The target is a DUF7574 domain-containing protein, or possibly one domain of it, and the binder was a 124-residue nanobody. The site is an acidic surface where strands and glycine-rich loops meet helices.

Target sequence: MNELSELETYNWATNQRLRLPGTEDWIEVAKLGDQGGYEWTDFNAYYSPSARRYFWHGDGGCSCNSWSDGLGSADDLQNGGRADLLRAWEEFAKEHTYSIGVTGYLDGVSTIKKFKEPK

Starting nanobody: QVQLQESGGGLVQAGESLRLSCAASGGTDSLRVMGWFRQAPGKEREFVASINVRSGLAYAMDFVKGRFTISRDNSKNTLYLQMNSLKPEDTAVYYCAAAEIIRSIRRASRYDYWGQGTQVTVSS

Co-folded model of the target and the binder:
Amino acid sequence: MNELSELETYNWATNQRLRLPGTEDWIEVAKLGDQGGYEWTDFNAYYSPSARRYFWHGDGGCSCNSWSDGLGSADDLQNGGRADLLRAWEEFAKEHTYSIGVTGYLDGVSTIKKFKEPK
Amino acid sequence: QVQLQESGGGLVQAGESLRLSCAASGGTDSLRVMGWFRQAPGKEREFVASINVRSGLAYAMDFVKGRFTISRDNSKNTLYLQMNSLKPEDTAVYYCAAAEIIRSIRRASRYDYWGQGTQVTVSS
């Protein structure tokens, strides 16, 4: 079972961090961007075998907020096919040229293209 | 096209309460987040609070926690901001905003639809 701690969000009703509903079978495709630091830029992508779809979410912030802020379930992430994910990565990288350079962009493209869908 | 209309603003004294409403219409099924921003004269728009349309999960800035409560009536497509213990520094035009993608929910540039604003003035 994959541990994807970034998919945990704070639930004010239970005062606990809980896994986003609908992400239970997700497999990591890519964790891109600078992935940490005081000012962060994170683009994370997943594949759901049961849905046969990619899911992704890119965001940026500081220590005052989290990548998963506002997300309540799997449906809140952008999703589609591999080509849609590649297009989304390109747009995200263009928005964040300060933290994602040409090498970082090309590494992300390679990672997404090399992912092997189960089944 | 999604349209947002705020109401409920006005002039109140410090310590009093107001409830703002935002009615959403036109193509609202695609909305995933709704929120409130405010803008005082000479300042940039400032994020106040947001709510996940489907789950009802709320997120609010520290400066209003405990005083303001965001909520939504799904049957009426109406967003609310209950504002208690108002202070003069809360004086601003309050804007309702909505987006089809949840991303950077504190940044105004990420919201696709905006209301015209409702003035809230808190006198001492």

All structures and binding effects described here were inferred by computation, not observed. Numbering runs sequentially along each chain.

In the starting model, the nanobody's R32 in CDR1 and N52 and R54 in CDR2 engaged the target around D75 and D76. CDR3 lay across the target's G58, D59 and D69 to L71, with arginines reaching E95. Each round edited the incumbent, the best design so far.

Round 1 combined L57M in CDR2 with I102H in CDR3, and the binding call was a large predicted loss. L57 had only grazed the target's L71, whereas I102 had packed against its G70, L71 and D76. The variant could not be placed reliably on the target. A polar ring may have suited that patch poorly, though the two edits could not be separated.

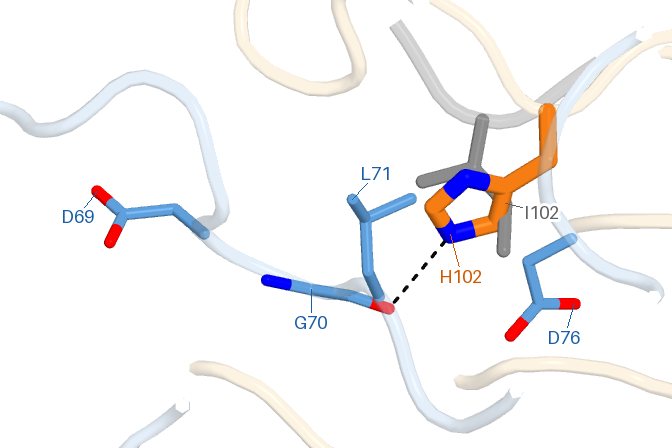
I102H beside the target's D69, G70, L71 and D76, with the old side chain in gray, the new one in orange and target residues in blue. Throughout, dashed lines are the polar contacts of just the one model drawn; the text goes by what most predictions agree on, which may be fewer bonds.

Round 2's R32N and A58L variant was thought to leave the binder about as able to bind. N32 gave up arginine's hydrogen bond to the target's D75 backbone and salt bridge to D76, and the binder's R54 lost its bridge to D75. Possibly in compensation, L58 in CDR2 settled against the target's A13, and the binder's Y59 gained a hydrogen bond to D69. The incumbent stayed.

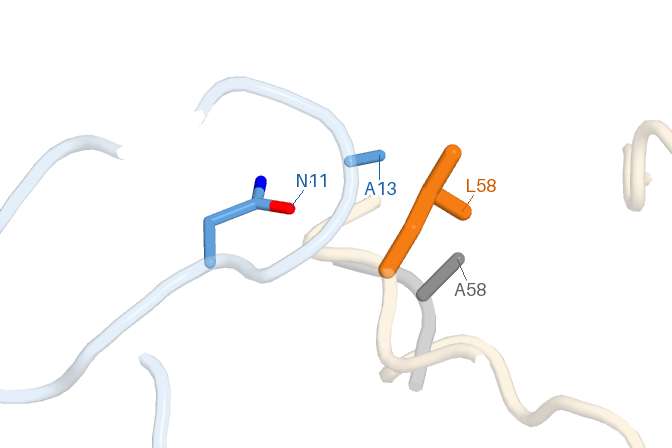
A58L with the target's N11 and A13.

Round 3 modified CDR2 through S55G and A58T, and predicted affinity held roughly steady. Glycine dropped serine's faint touch on the target's G72, while threonine brushed its W12 just as alanine had. Both positions seemed peripheral, and neither edit was kept.

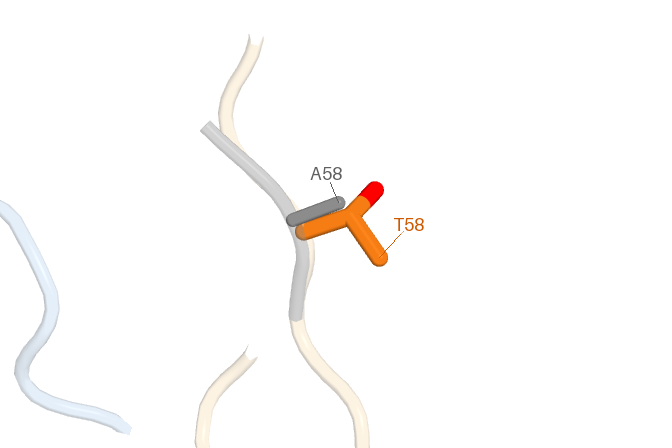
A58T, with no target residue near enough to be drawn.

Round 4 introduced L57Y and, in CDR3, I101Y. Predicted affinity afterward was greatly reduced. L57 had skimmed the target's L71 and I101 had rested on its Q78, but the variant had no dependable bound arrangement. One or both rings may have been too bulky.

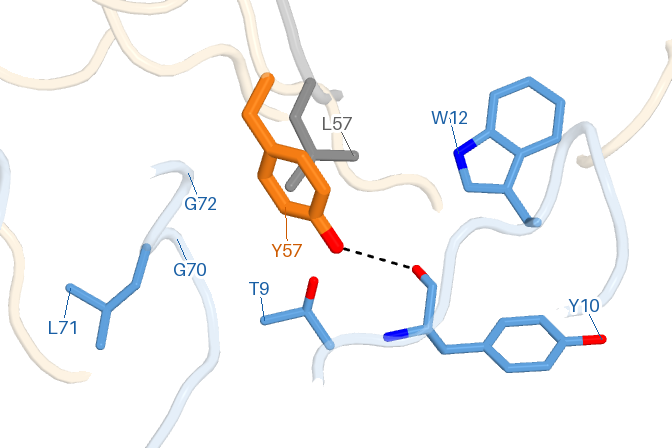
L57Y among the target's T9, Y10, W12, G70, L71 and G72.

For S55H with I102H in round 5, the computed binding call was a large loss. Histidines replaced a serine at the edge of the target's G72 and the isoleucine covering its G70, L71 and D76, and no convincing complex emerged. Sharing I102H with round 1 cast suspicion on that edit without isolating it.

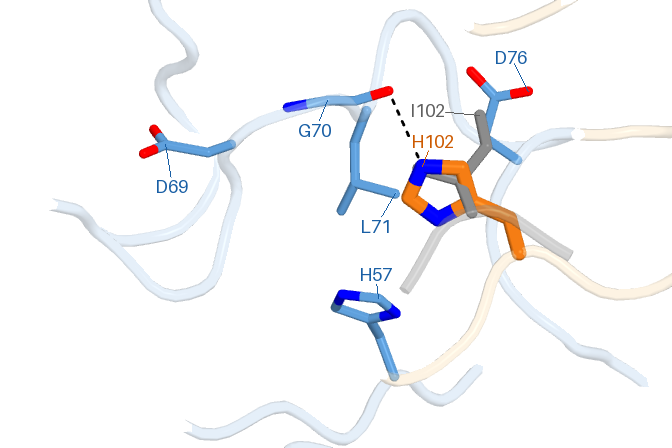
I102H with the target's H57, D69, G70, L71 and D76.

Round 6's E100G variant, edited in CDR3, was expected to bind about as well as the incumbent. Neither residue made a lasting target contact. Removing a negative charge might seem helpful against an acidic site, but the binder also lost packing from I101 to the target's Q78 and from R103 to its G58. The edit was set aside.

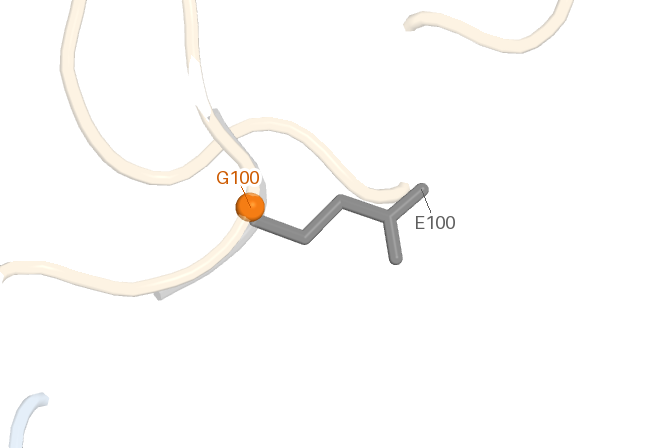
E100G, with no target residue within drawing range.

In round 7 the binder was modified through N52H and S104V, and its predicted affinity fell steeply. N52 had hydrogen-bonded to the target's G70 backbone and D76. S104 in CDR3 had bonded to the target's D59 through both backbone and side chain. Histidine changes the reach of the bonding groups and valine lacks a hydroxyl, so either could explain why the model found no reliable fit.

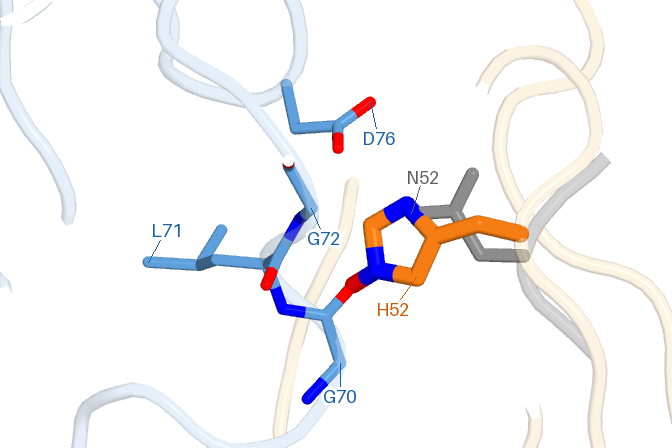
N52H near the target's G70, L71, G72 and D76.

Round 8 paired I102W with S104F. Modelled affinity was much lower, and the binding position became uncertain. I102 and S104 had lain against the target's G70 and D59, respectively, in stretches where glycines let a partner approach the main chain closely. Large rings probably prevented that approach.

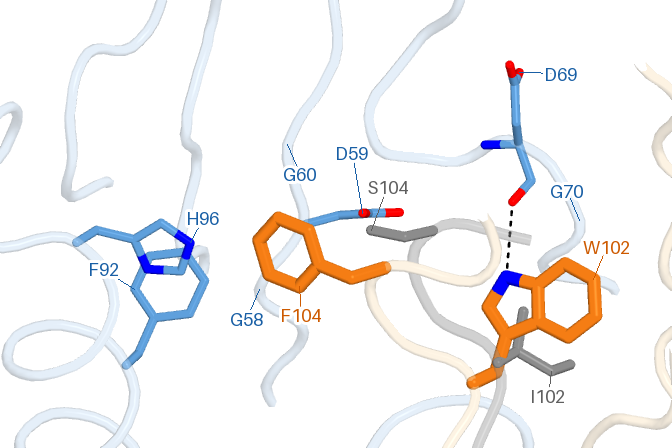
I102W and S104F with the target's G58, D59, G60, D69, G70, F92 and H96.

The binding call for round 9's R106Y, in CDR3, was a predicted gain. Arginine had made a hydrogen bond to the target's C64 backbone. Tyrosine instead packed against its N65 and D69 and hydrogen-bonded to D69. A ring with a polar tip apparently suited this loop better than a flexible positive charge, even though the binder's I101 slipped off the target's Q78. This variant became the incumbent.

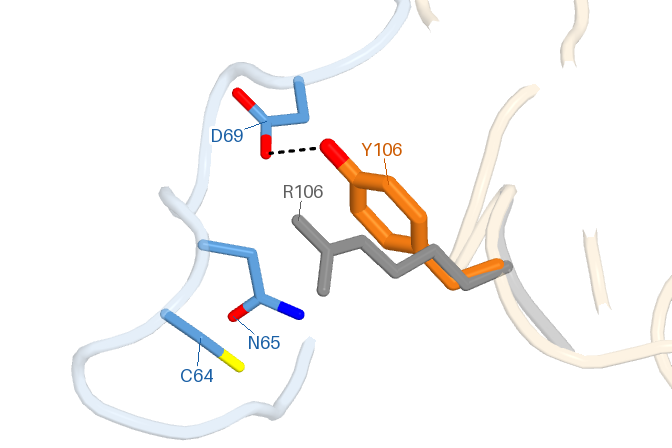
R106Y beside the target's C64, N65 and D69.

Round 10's S55N and L57V variant was predicted to be less able to bind. N55 only brushed the target's G72, like serine, while the shorter V57 lost leucine's light touch on L71. The binder's I101 regained the target's Q78. These small shifts did not clearly explain the decline, and the incumbent remained.

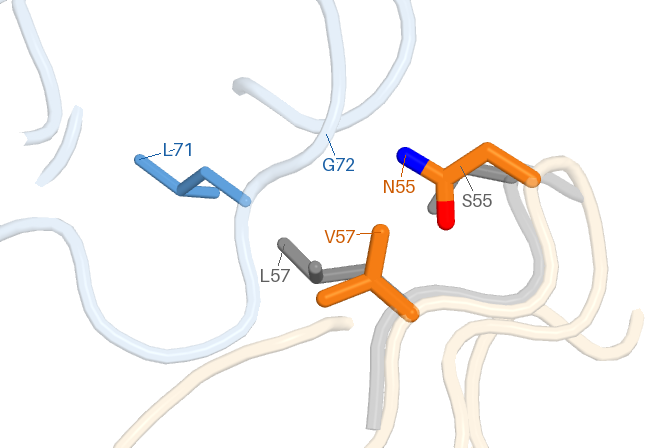
L57V and S55N with the target's L71 and G72.

Round 11 altered CDR3 through S104L and R107L, and computed affinity dropped sharply. R107 had scarcely reached the target's G60, whereas S104 had bonded twice to its D59. The variant gave no trustworthy complex. Valine, phenylalanine and leucine at 104 had now all accompanied large predicted losses, suggesting a need for a small hydroxyl-bearing residue, although each came with a second edit.

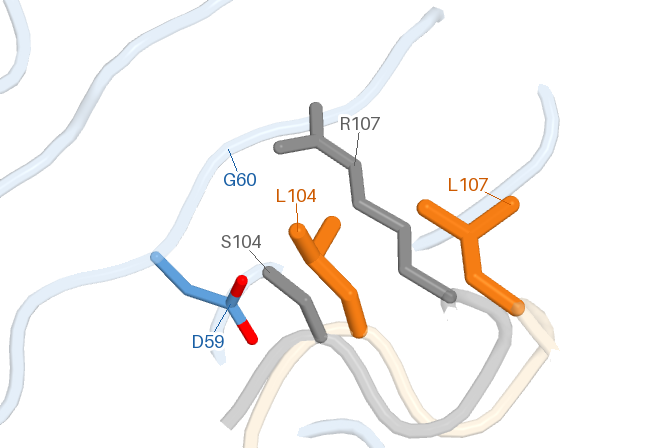
S104L and R107L beside the target's D59 and G60.

Round 12 tried S55N with Y106N. Predicted affinity was reduced. N106 merely skimmed the target's C64 and N65, giving up tyrosine's packing and its bond to D69. N55 made only glancing contacts, and a new bond from the binder's S104 to the target's G60 backbone was not enough. Losing the ring was a plausible cause, but S55N had also featured in round 10's decline.

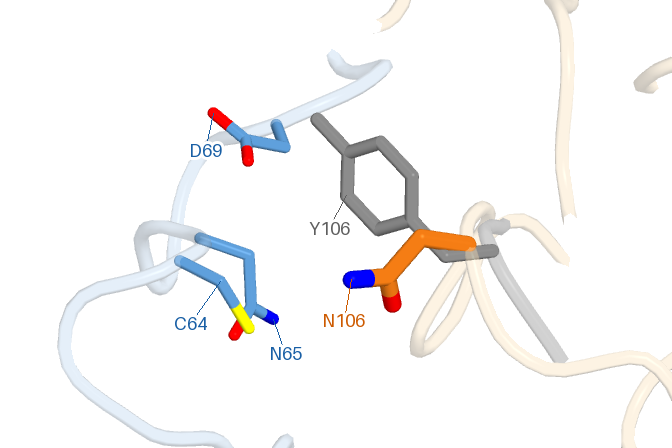
Y106N with the target's C64, N65 and D69.

For I102N alone in round 13, the binding call was a large predicted loss. Isoleucine's packing on the target's G70, L71 and D76 gave way to a model with no settled fit. Because asparagine is similar in size, the result pointed to polarity as a problem here. With the histidine and tryptophan variants, it suggested a position that preferred a compact aliphatic side chain.

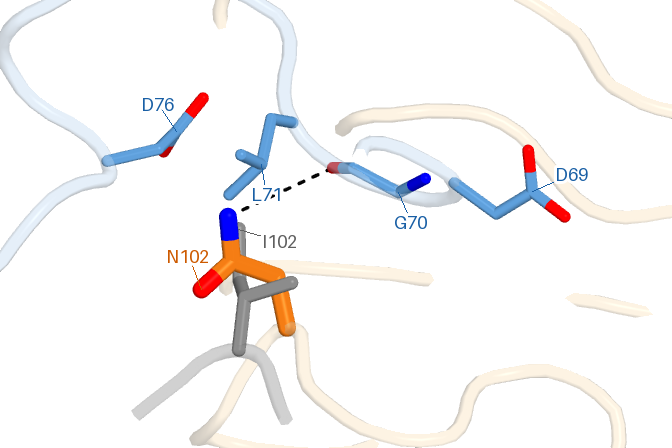
I102N near the target's D69, G70, L71 and D76.

Round 14's R32K and Y59W variant was thought to leave the binder better able to bind. K32 kept the hydrogen bond to the target's D75 backbone but lacked the salt bridge to D76. W59 in CDR2 packed on the target's D69 and G70, as tyrosine had in the incumbent, without tyrosine's bond to the G70 backbone. Fewer polar contacts did not explain a gain, though the broader ring may have covered the loop better. Both edits entered the incumbent.

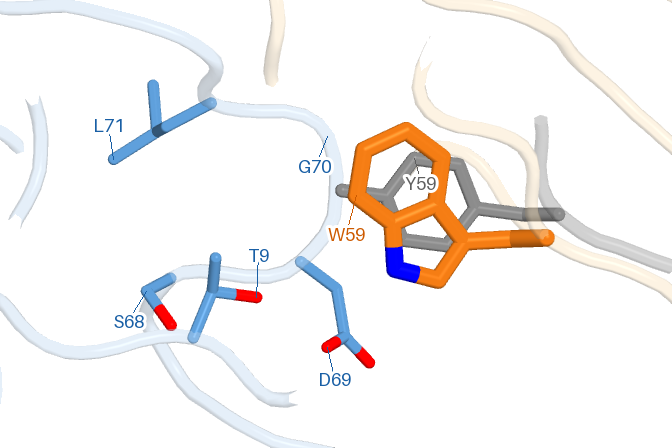
Y59W with the target's T9, S68, D69, G70 and L71.

Round 15 modified CDR1 through K32Y, and expected affinity fell. Tyrosine lost the bond to the target's D75 backbone and only grazed D76, while the binder's R54 moved its salt bridge from D75 to D76. A slender cation seemed to suit this acidic pair better than a ring. Charge was probably not the whole story, since round 2 had tolerated asparagine alongside another edit.

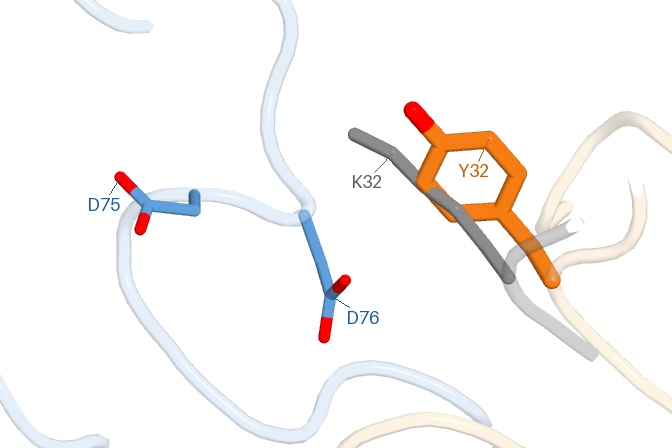
K32Y beside the target's D75 and D76.

Round 16 made R103P in CDR3. Computed affinity was lower. Arginine had bonded to the target's G58 backbone, packed on F92 and formed a salt bridge with E95, while proline barely reached its D59 and D69. The binder's S104 also lost its backbone bond to the target's D59, so proline may have distorted the loop as well as removing a long, charged anchor.

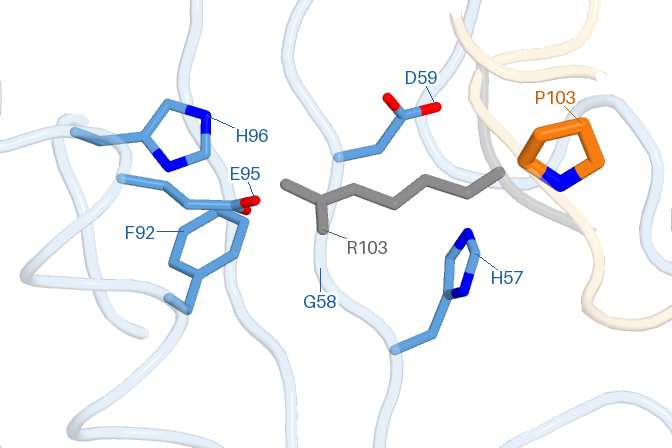
R103P with the target's H57, G58, D59, F92, E95 and H96.

For W59N with Y106T in round 17, the modelled binding call was a large loss. N59 left the target's D69 and G70 to pack and hydrogen-bond with W12, which the binder's framework K65 also contacted. T106 kept only a faint touch on the target's N65. Both rings flanking the target's D69 were gone, and the new contacts apparently could not replace them.

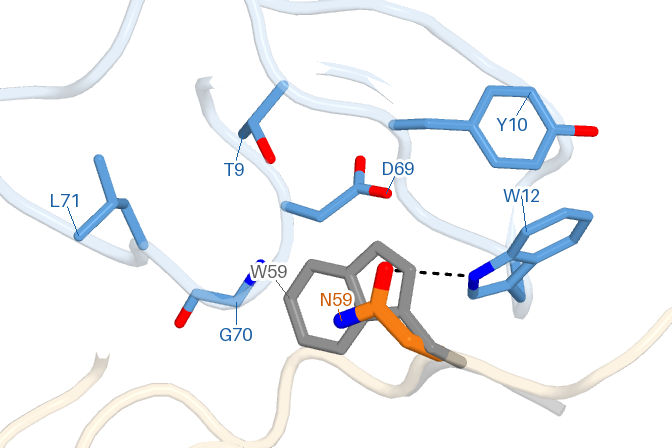
W59N among the target's T9, Y10, W12, D69, G70 and L71.

Round 18's A58I and I102V variant was predicted to be better able to bind. I58 lightly touched the target's W12, where alanine had made no lasting contact. V102 preserved the packing on its G70, L71 and D76, and the binder's S55 now rested against the target's G72. A smaller aliphatic residue may have let the loops sit closer, though neither edit was tested alone. Both were kept.

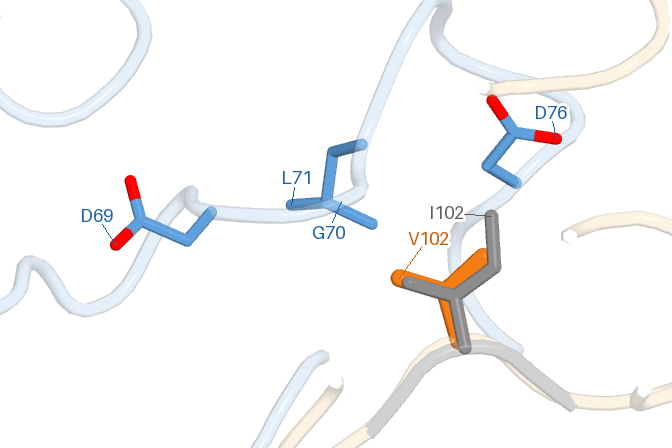
I102V with the target's D69, G70, L71 and D76.

That incumbent was the best design overall, carrying R32K, A58I, Y59W, I102V and R106Y. It was predicted to bind far better than the start, with moderate confidence in its modelled interface. In that final model, K32 also formed a salt bridge with the target's D76, and the binder's L57 packed on the target's N11.

Final nanobody: QVQLQESGGGLVQAGESLRLSCAASGGTDSLKVMGWFRQAPGKEREFVASINVRSGLIWAMDFVKGRFTISRDNSKNTLYLQMNSLKPEDTAVYYCAAAEIVRSIYRASRYDYWGQGTQVTVSS

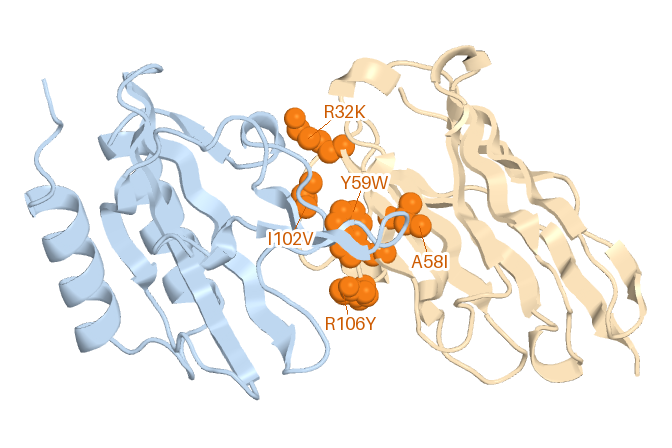
The whole final complex, with the target in pale blue, the binder in pale orange and side chains that differ from the start as orange spheres.

Against this target, the predictions favored close packing over the D69 to L71 loop, surrounded by polar anchors. On the binder, that meant valine or isoleucine at 102, supported by I105, with aromatic rings at 59 and 106. Tyrosine at 106 was the only gain traced to a single edit. The favored anchors were R103 for the target's G58 and E95, S104 for its D59, and N52, R54 and a lysine or arginine at 32 around its D75 and D76. Binder positions 58 and 100 appeared more forgiving.

The predictions argued most directly against asparagine at 102, proline at 103 and tyrosine at 32. On the weaker evidence of paired edits, they also disfavored rings at 102, hydrophobic replacements for S104, changes to N52 or L57, and small polar residues in place of the rings at 59 and 106.